The binder covers a stretch of a Dabb family protein from Oscillospiraceae that runs along a helical segment, through a short loop and onto a strand. The helical part offers small, mostly nonpolar patches followed by charged side chains and a histidine, while the strand is polar. The binder, an 87-residue minibinder, lays two helices against this surface.

Target sequence: MIRHIVFWNLKEEAEGKTKEQNAAVIREGLEALVGKVDGLLMAEVRRNFNPGGMDLCLVSEFESKEALNAYQTNPLHVKVKEFVHKVVTDRAVTDCEL

Starting binder sequence: SGEEEEEEYDEESEEQLQEIEEAIRFYKRLIKELKKEIKAEKKKKGKKSKKEEERQRRRLAYLKEMLEEAQKALRELERKRARALAR

This is the structural model for those sequences.
Amino acid sequence: MIRHIVFWNLKEEAEGKTKEQNAAVIREGLEALVGKVDGLLMAEVRRNFNPGGMDLCLVSEFESKEALNAYQTNPLHVKVKEFVHKVVTDRAVTDCEL
Amino acid sequence: SGEEEEEEYDEESEEQLQEIEEAIRFYKRLIKELKKEIKAEKKKKGKKSKKEEERQRRRLAYLKEMLEEAQKALRELERKRARALAR
Repeated sequence: MIRHIVFWNLKEEAEGKTKEQNAAVIREGLEALVGKVDGLLMAEVRRNFNPGGMDLCLVSEFESKEALNAYQTNPLHVKVKEFVHKVVTDRAVTDCEL
Repeated sequence: SGEEEEEEYDEESEEQLQEIEEAIRFYKRLIKELKKEIKAEKKKKGKKSKKEEERQRRRLAYLKEMLEEAQKALRELERKRARALAR
């Protein structure tokens, strides 16, 4: 079982929306993939409330490394990824085995 | 032979191939955009505060990571396309 953790910083404004509105779009898009993307067991996207650190956090879990790899080209995820790229400035990623 | 065989199975294969080709088009477009964005980010030279330099470094790292991931994804999709066409 794989835990996939992603942090992003968001643009202050992008796609005609504020940072908070874009964070909500990302959350809705990624969390909706659970039950639709094979091997994606859990996805939770939350806003950082501390003044330091990065703006947005995804915690997700996958059945296997193979499921995580297949996720990268999954068409439902690719649509979400397209939006994410338009609204983020940078990210950090950690993948660990459970 | 000039006669084509059409089956319902071909419709499912055609739908799968369509999804693969859509993803290929997306990644090709993304790769072009990422290369442009990297070039534009590197052009942001001149006097910068340490904070601005760090933002630029993180932005470039993100863009380069995305480019590498997109290129890998495209290679995998091209393999999937080749297998789908070989059936």

The structures are computed, and every effect on binding is judged from how a structure prediction model rates the interface, not from measurement. Replacements are always in the binder. Each mutant is built on the current lead, initially the starting design, and compared with it.

## Mutant 1: E19Q/A73L/E76D

Binder E19, on the first helix, grazes target P75. On the second helix, A73 and E76 lightly touch target T73 and N69, respectively. The combination is predicted to be harmful and is dropped. L73 packs against target Q72 and T73, but Q19 and D76 make no lasting contact. The added packing may not offset those small losses.

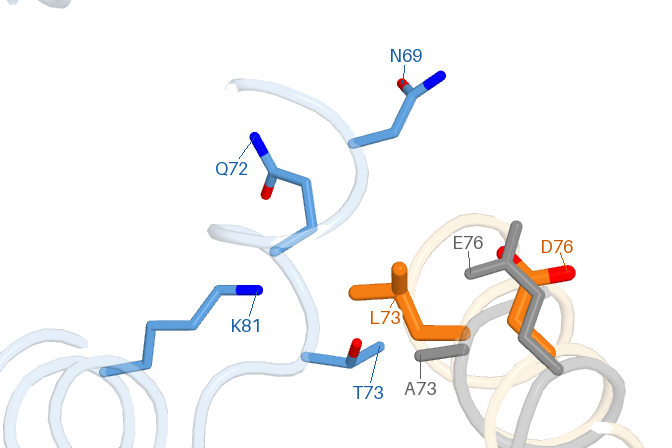
A73L and E76D near target N69, Q72, T73 and K81, with old side chains in gray, new ones in orange and target residues in blue. These views use one predicted model apiece and draw its polar contacts as dashes; a bond that most other predictions lack is treated as absent in the text.

## Mutant 2: E33L/A70S/K72V

Binder E33 and A70 have no steady partner on the target, and K72 just reaches target N69. Predicted binding is reduced, so the starting design stays. L33 only brushes target H85, and neither S70 nor V72 holds a contact. Such slight changes do not explain the decline.

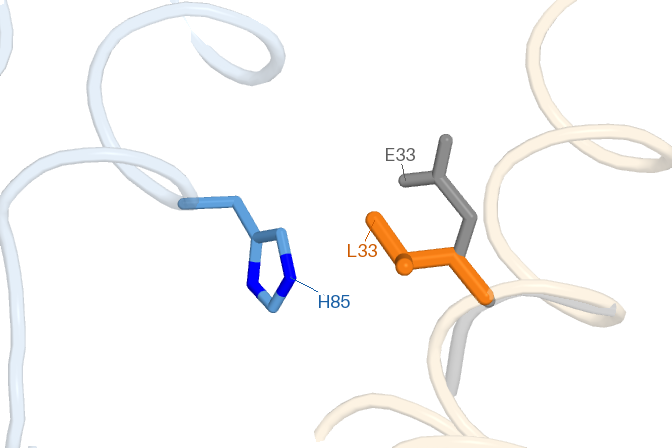
E33L beside target H85.

## Mutant 3: Y27L/K72L

Binder Y27, on the first helix, packs against target V78 and hydrogen bonds to target K81 and the backbone of Q72. Binder K72 grazes target N69. The pair is predicted to be neutral and is not kept. L27 retains V78 but cannot make the hydrogen bonds, L72 has no steady contact, and binder R58 stops packing on target D90. New packing may compensate, with binder A23 against target P75 and V78, and binder F26 against target K79.

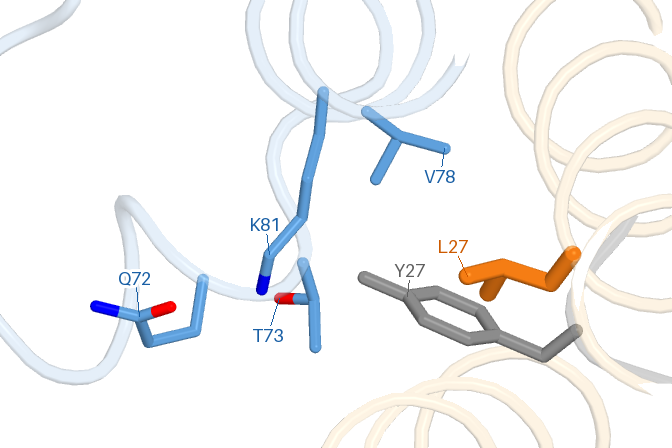
Y27L among target Q72, T73, V78 and K81.

## Mutant 4: F26V/Y62R

Binder F26 rests on target V78 and E82. Y62, on the second helix, hydrogen bonds to target H85 and packs against it and V88 through R91. These replacements are predicted to be deleterious. V26 keeps the same partners, but R62 merely skims target R91 and A92, and the hydrogen bonds from binder Y27 to target K81 and binder E37 to target H85 disappear. Despite some gains elsewhere, losing the ring that spans helix and strand is the likelier cause.

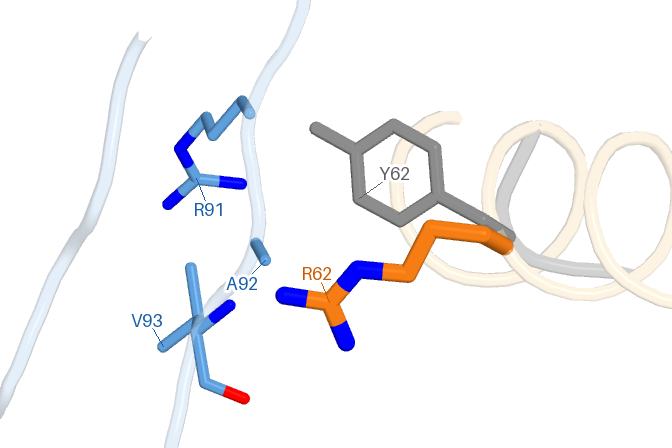
Y62R near target R91, A92 and V93, with the old binder laid onto the new pose.

## Mutant 5: R59N/E76Q

Binder R59, on the second helix, packs on target T89 and hydrogen bonds to the backbone of V88 and T89, although it lies near the like charge of target K11. Binder E76 lightly touches target N69. Predicted binding is greatly reduced, and the model cannot place the binder with confidence. Asparagine is probably too short to reach the backbone as arginine does, though E76Q may contribute.

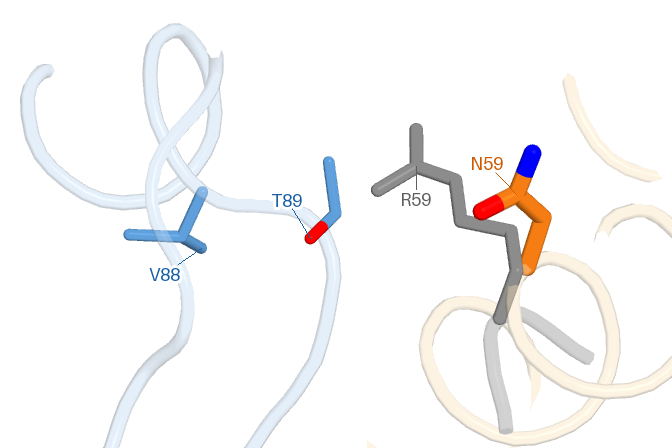
R59N beside target V88 and T89.

## Mutant 6: R58K/R59V

Binder R58 packs against target D90 and forms a salt bridge with it, while R59 holds the backbone of target V88 and T89. This pair is predicted to be very harmful, leaving no reliable binding mode. Lysine preserves the charge at 58, whereas a valine side chain cannot donate hydrogen bonds, so suspicion falls mainly on position 59.

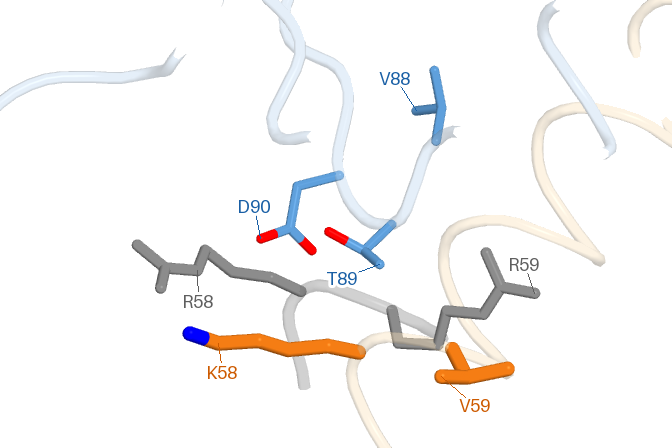
R59V and R58K facing target V88, T89 and D90.

## Mutant 7: E19A/E65P/E76L

Binder E65 forms a salt bridge with target R91, and E19 and E76 sit at the fringe, by target P75 and N69. The mutant is predicted to be strongly deleterious, and its placement is uncertain. Proline is the plausible culprit, since it removes the charge and lacks the backbone NH needed in the middle of a helix.

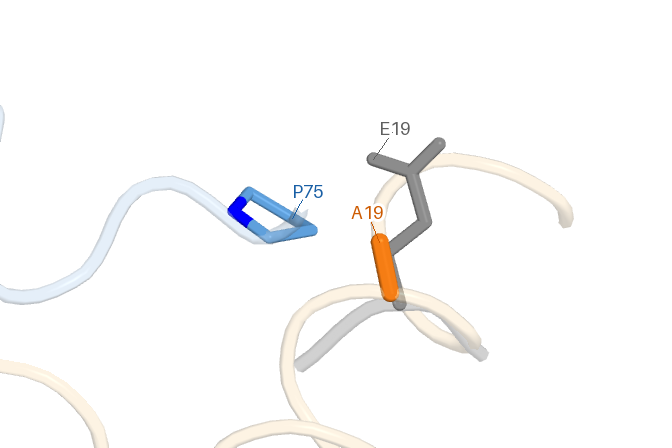
E19A next to target P75.

## Mutant 8: A70S

Binder A70, on the second helix, makes no steady target contact. Tested alone, A70S is predicted to be beneficial, and this mutant becomes the current lead. S70 has no steady contact either, but binder M66 now packs against target K81, which suggests an indirect effect on how the helix sits. The predicted harm in mutant 2 therefore probably came from the other replacements.

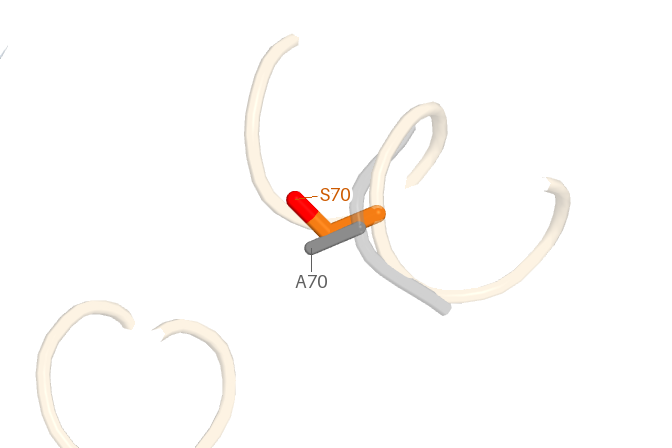
A70S, with no target residue close enough to be drawn.

## Mutant 9: K80M

Binder K80, near the end of the second helix, only grazes target T73. Predicted binding is essentially unchanged, and the replacement is not adopted. M80 makes the same glancing contact, while binder Y27 loses its hydrogen bond to target K81. This edge position seems to accept a charged or a nonpolar side chain.

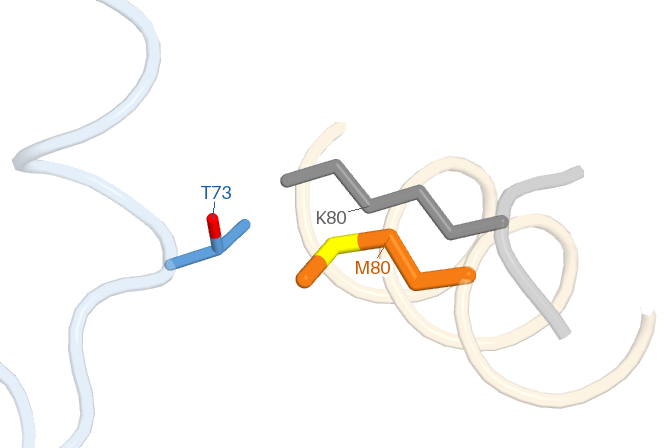
K80M near target T73.

## Mutant 10: R59I/K72S

Binder R59 bonds to the backbone of target V88 and T89, and K72 is in faint contact with target N69. Predicted binding falls sharply, with no trustworthy arrangement of the two chains. Isoleucine could pack but offers no side-chain hydrogen bonds. Replacing K72 was tolerated in mutant 3, which points again to R59.

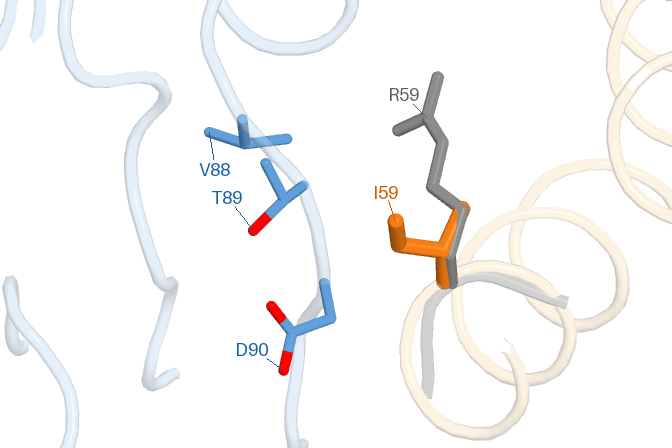
R59I near target V88, T89 and D90, with the mutant laid onto the earlier design's pose.

## Mutant 11: A23V/M66E

Binder A23, on the first helix, just touches target T73, and M66, on the second, packs against target K81. The pair is predicted to be helpful and is carried forward as the current lead. V23 packs on target T73 and P75, and E66 forms salt bridges with target K81 and R91. Binder F26 and Y27 also pack on K81, though Y27 gives up its hydrogen bond there. Both a fuller nonpolar contact and an acid between two basic residues make chemical sense, and their shares cannot be separated.

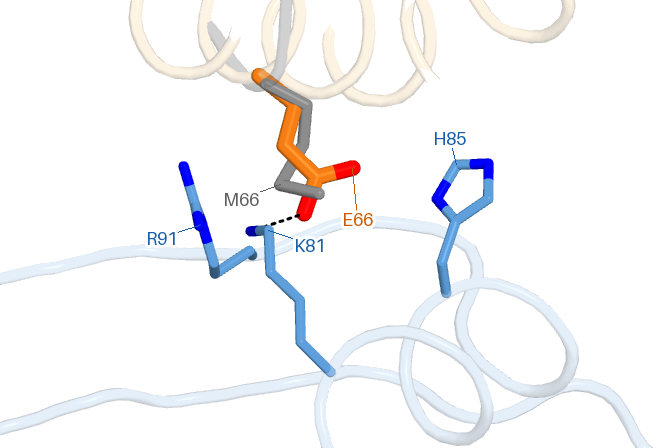
M66E among target K81, H85 and R91.

## Mutant 12: R59Y/E66L/A73Q

Binder R59 grips the target backbone at V88 and T89, E66 bridges target K81 and R91, and A73 grazes target T73. Together the replacements are predicted to be severely harmful. Y59 packs on T89 without the hydrogen bonds, L66 only brushes target H85 and R91, and Q73 skims target Q72 and T73. Binder E37 also loses its bond to H85. Trading specific polar interactions for loose contact probably accounts for the drop.

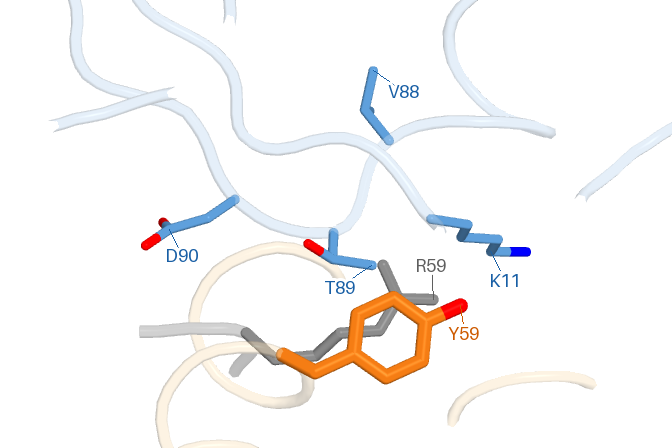
R59Y near target K11, V88, T89 and D90.

## Mutant 13: V23L/Y62W/E66D

Binder V23 lies on target T73 and P75, Y62 spans target H85 to R91, and E66 pairs with target K81 and R91. Predicted binding is much reduced. L23 shifts to target P75 and V78, W62 packs only on target D90, and D66 keeps R91 but loses K81. Although each replacement preserves the chemical class, tryptophan seems to fit the tyrosine's site poorly, and aspartate appears too short to serve both partners.

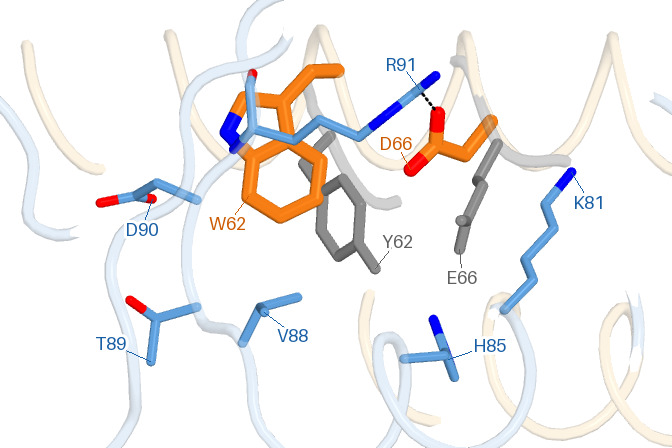
Y62W and E66D facing target K81, H85, V88, T89, D90 and R91.

## Mutant 14: L30I

Binder L30, on the first helix, packs against target H85. This single replacement is predicted to be deleterious. I30 still meets H85, but binder F26 and Y27 no longer pack on target K81. Isoleucine branches closer to the backbone than leucine does, which may disturb the seating of its neighbors.

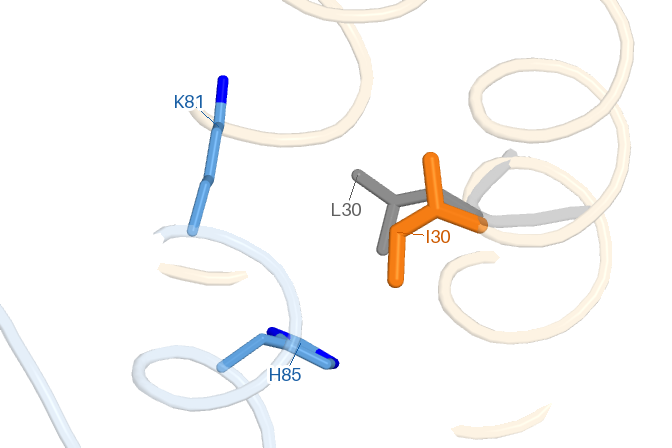
L30I beside target K81 and H85.

## Mutant 15: F26N/A73L

Binder F26 covers target V78, K81 and E82, while A73 lightly touches target T73. Predicted binding is reduced. N26 keeps V78 and E82 but not K81, and L73 packs on target Q72 and T73. Binder Y27 also leaves K81, and binder E65 loses its salt bridge to target R91. New contacts, including a salt bridge from binder E22 to target K79, evidently do not compensate. A small polar residue may cover this patch poorly, but A73L was also in mutant 1 and could share the blame.

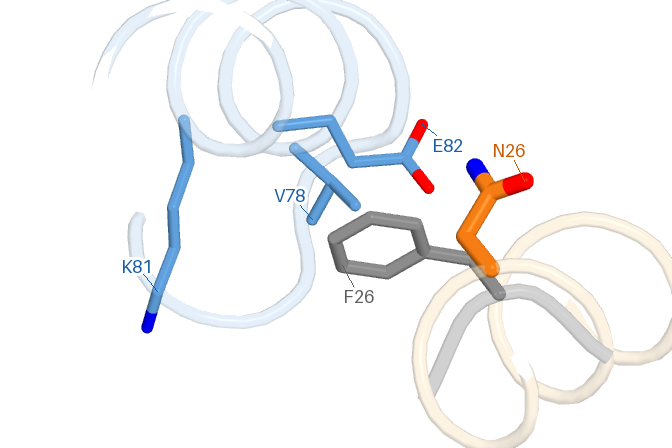
F26N against target V78, K81 and E82.

## Mutant 16: E7A/L30Y/E69I

Binder E7 has no steady target contact, L30 packs on target H85, and E69 forms a salt bridge with target R91. Predicted binding is improved, making this mutant the current lead. Y30 packs against both target K81 and H85, I69 exchanges the salt bridge for packing on target Q72, and A7 still makes no steady contact. Binder E37 adds packing on H85, while binder Y27 and Y62 lose theirs on target K81 and T89, respectively. The broader ring at 30 may help, and binder E65 and E66 still pair with R91, but no replacement can be credited alone.

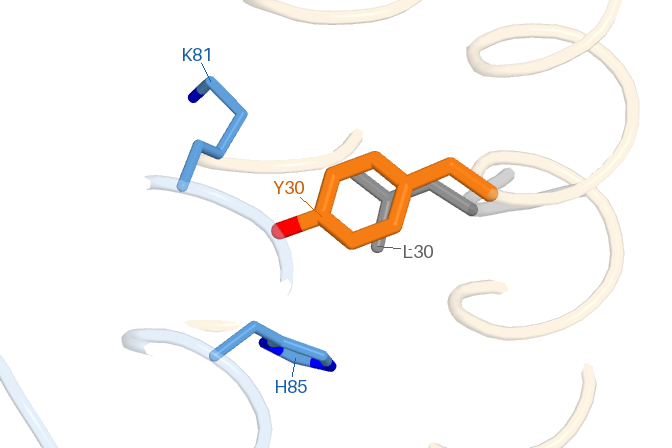
L30Y beside target K81 and H85.

## Mutant 17: E66R/L77A

Binder E66 sits between target K81 and R91, and L77, late in the second helix, packs on target T73. The pair is predicted to be highly deleterious, and no dependable complex emerges. Arginine would put a positive charge between two others, and alanine would shrink the contact with T73. Either could matter.

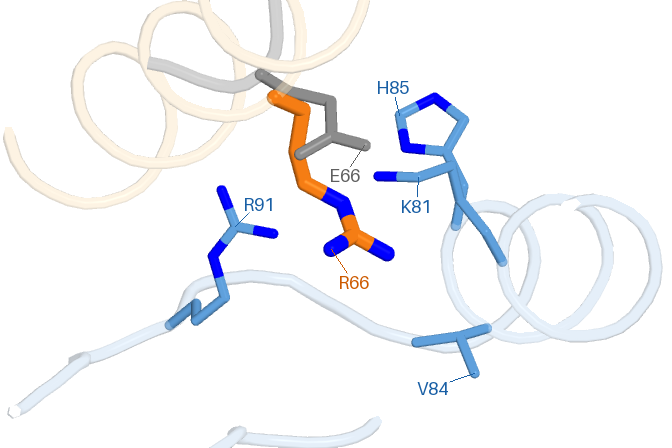
E66R near target K81, V84, H85 and R91, with the mutant laid onto the earlier design's pose.

## Mutant 18: Y62F/E66F/I69T

Binder Y62 hydrogen bonds to target H85 and packs across the adjoining loop and strand, E66 bridges target K81 and R91, and I69 rests on target Q72. Predicted binding drops steeply, and the model finds no convincing placement. The mutant removes the tyrosine hydroxyl, the acid and some nonpolar bulk at once, so the cost of each is unknown.

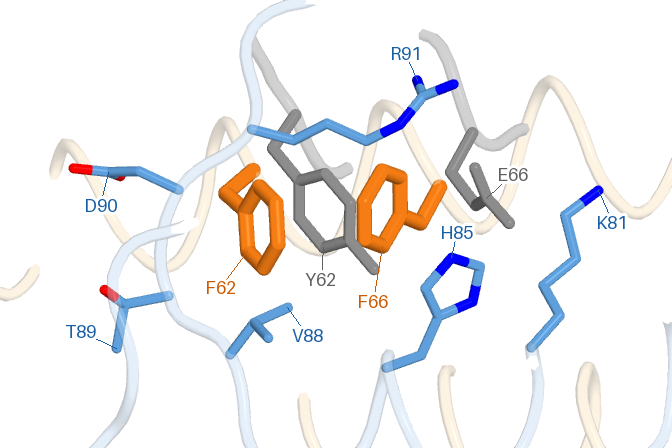
Y62F and E66F facing target K81, H85, V88, T89, D90 and R91.

## The final design

The best design is mutant 16, which carries E7A/A23V/L30Y/M66E/E69I/A70S. Its interface is modelled with confidence, and its predicted binding is far better than that of the starting design.

Final binder sequence: SGEEEEAEYDEESEEQLQEIEEVIRFYKRYIKELKKEIKAEKKKKGKKSKKEEERQRRRLAYLKEELEISQKALRELERKRARALAR

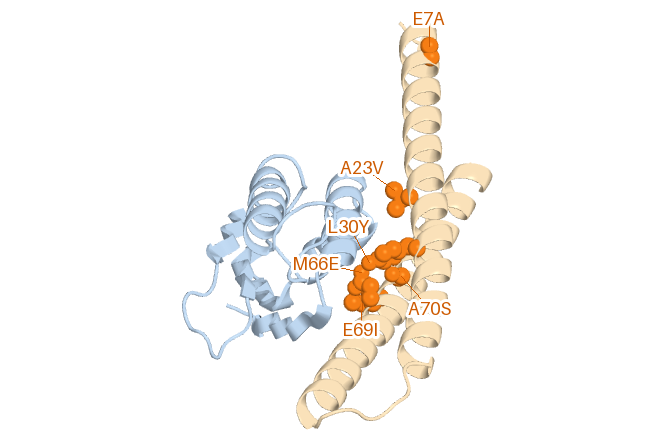
The final complex, with the target in pale blue, the binder in pale orange and the side chains that differ from the start as orange spheres.

## What this target wants from a binder

Along the target's loop and strand, the predictions favor precise polar contacts from the binder's second helix: arginine at 59 for the backbone of target V88 and T89, tyrosine at 62 for target H85 and the strand, and glutamate at 66 between target K81 and R91. Every mutant that gave up one of these was predicted to bind worse, although each carried other replacements too. Binder R58 and E65 support them at target D90 and R91.

Along the target's helical segment, the predictions favor nonpolar and aromatic cover. Binder V23, F26, Y27 and Y30 follow the surface from target T73 to H85, while binder I69 and L77 meet target Q72 and T73. Binder R29 and E37 add polar contacts to target E82 and H85. Serine is favored at binder position 70, apparently indirectly, and positions 27 and 80 show some tolerance.

The predictions argue against isoleucine at binder position 30 and, less directly, against proline within the second helix, a small side chain at 26, and a shorter acid, a nonpolar residue or a positive charge in place of E66. Extra packing at the fringe, as at binder position 73, brings no predicted gain in these combinations.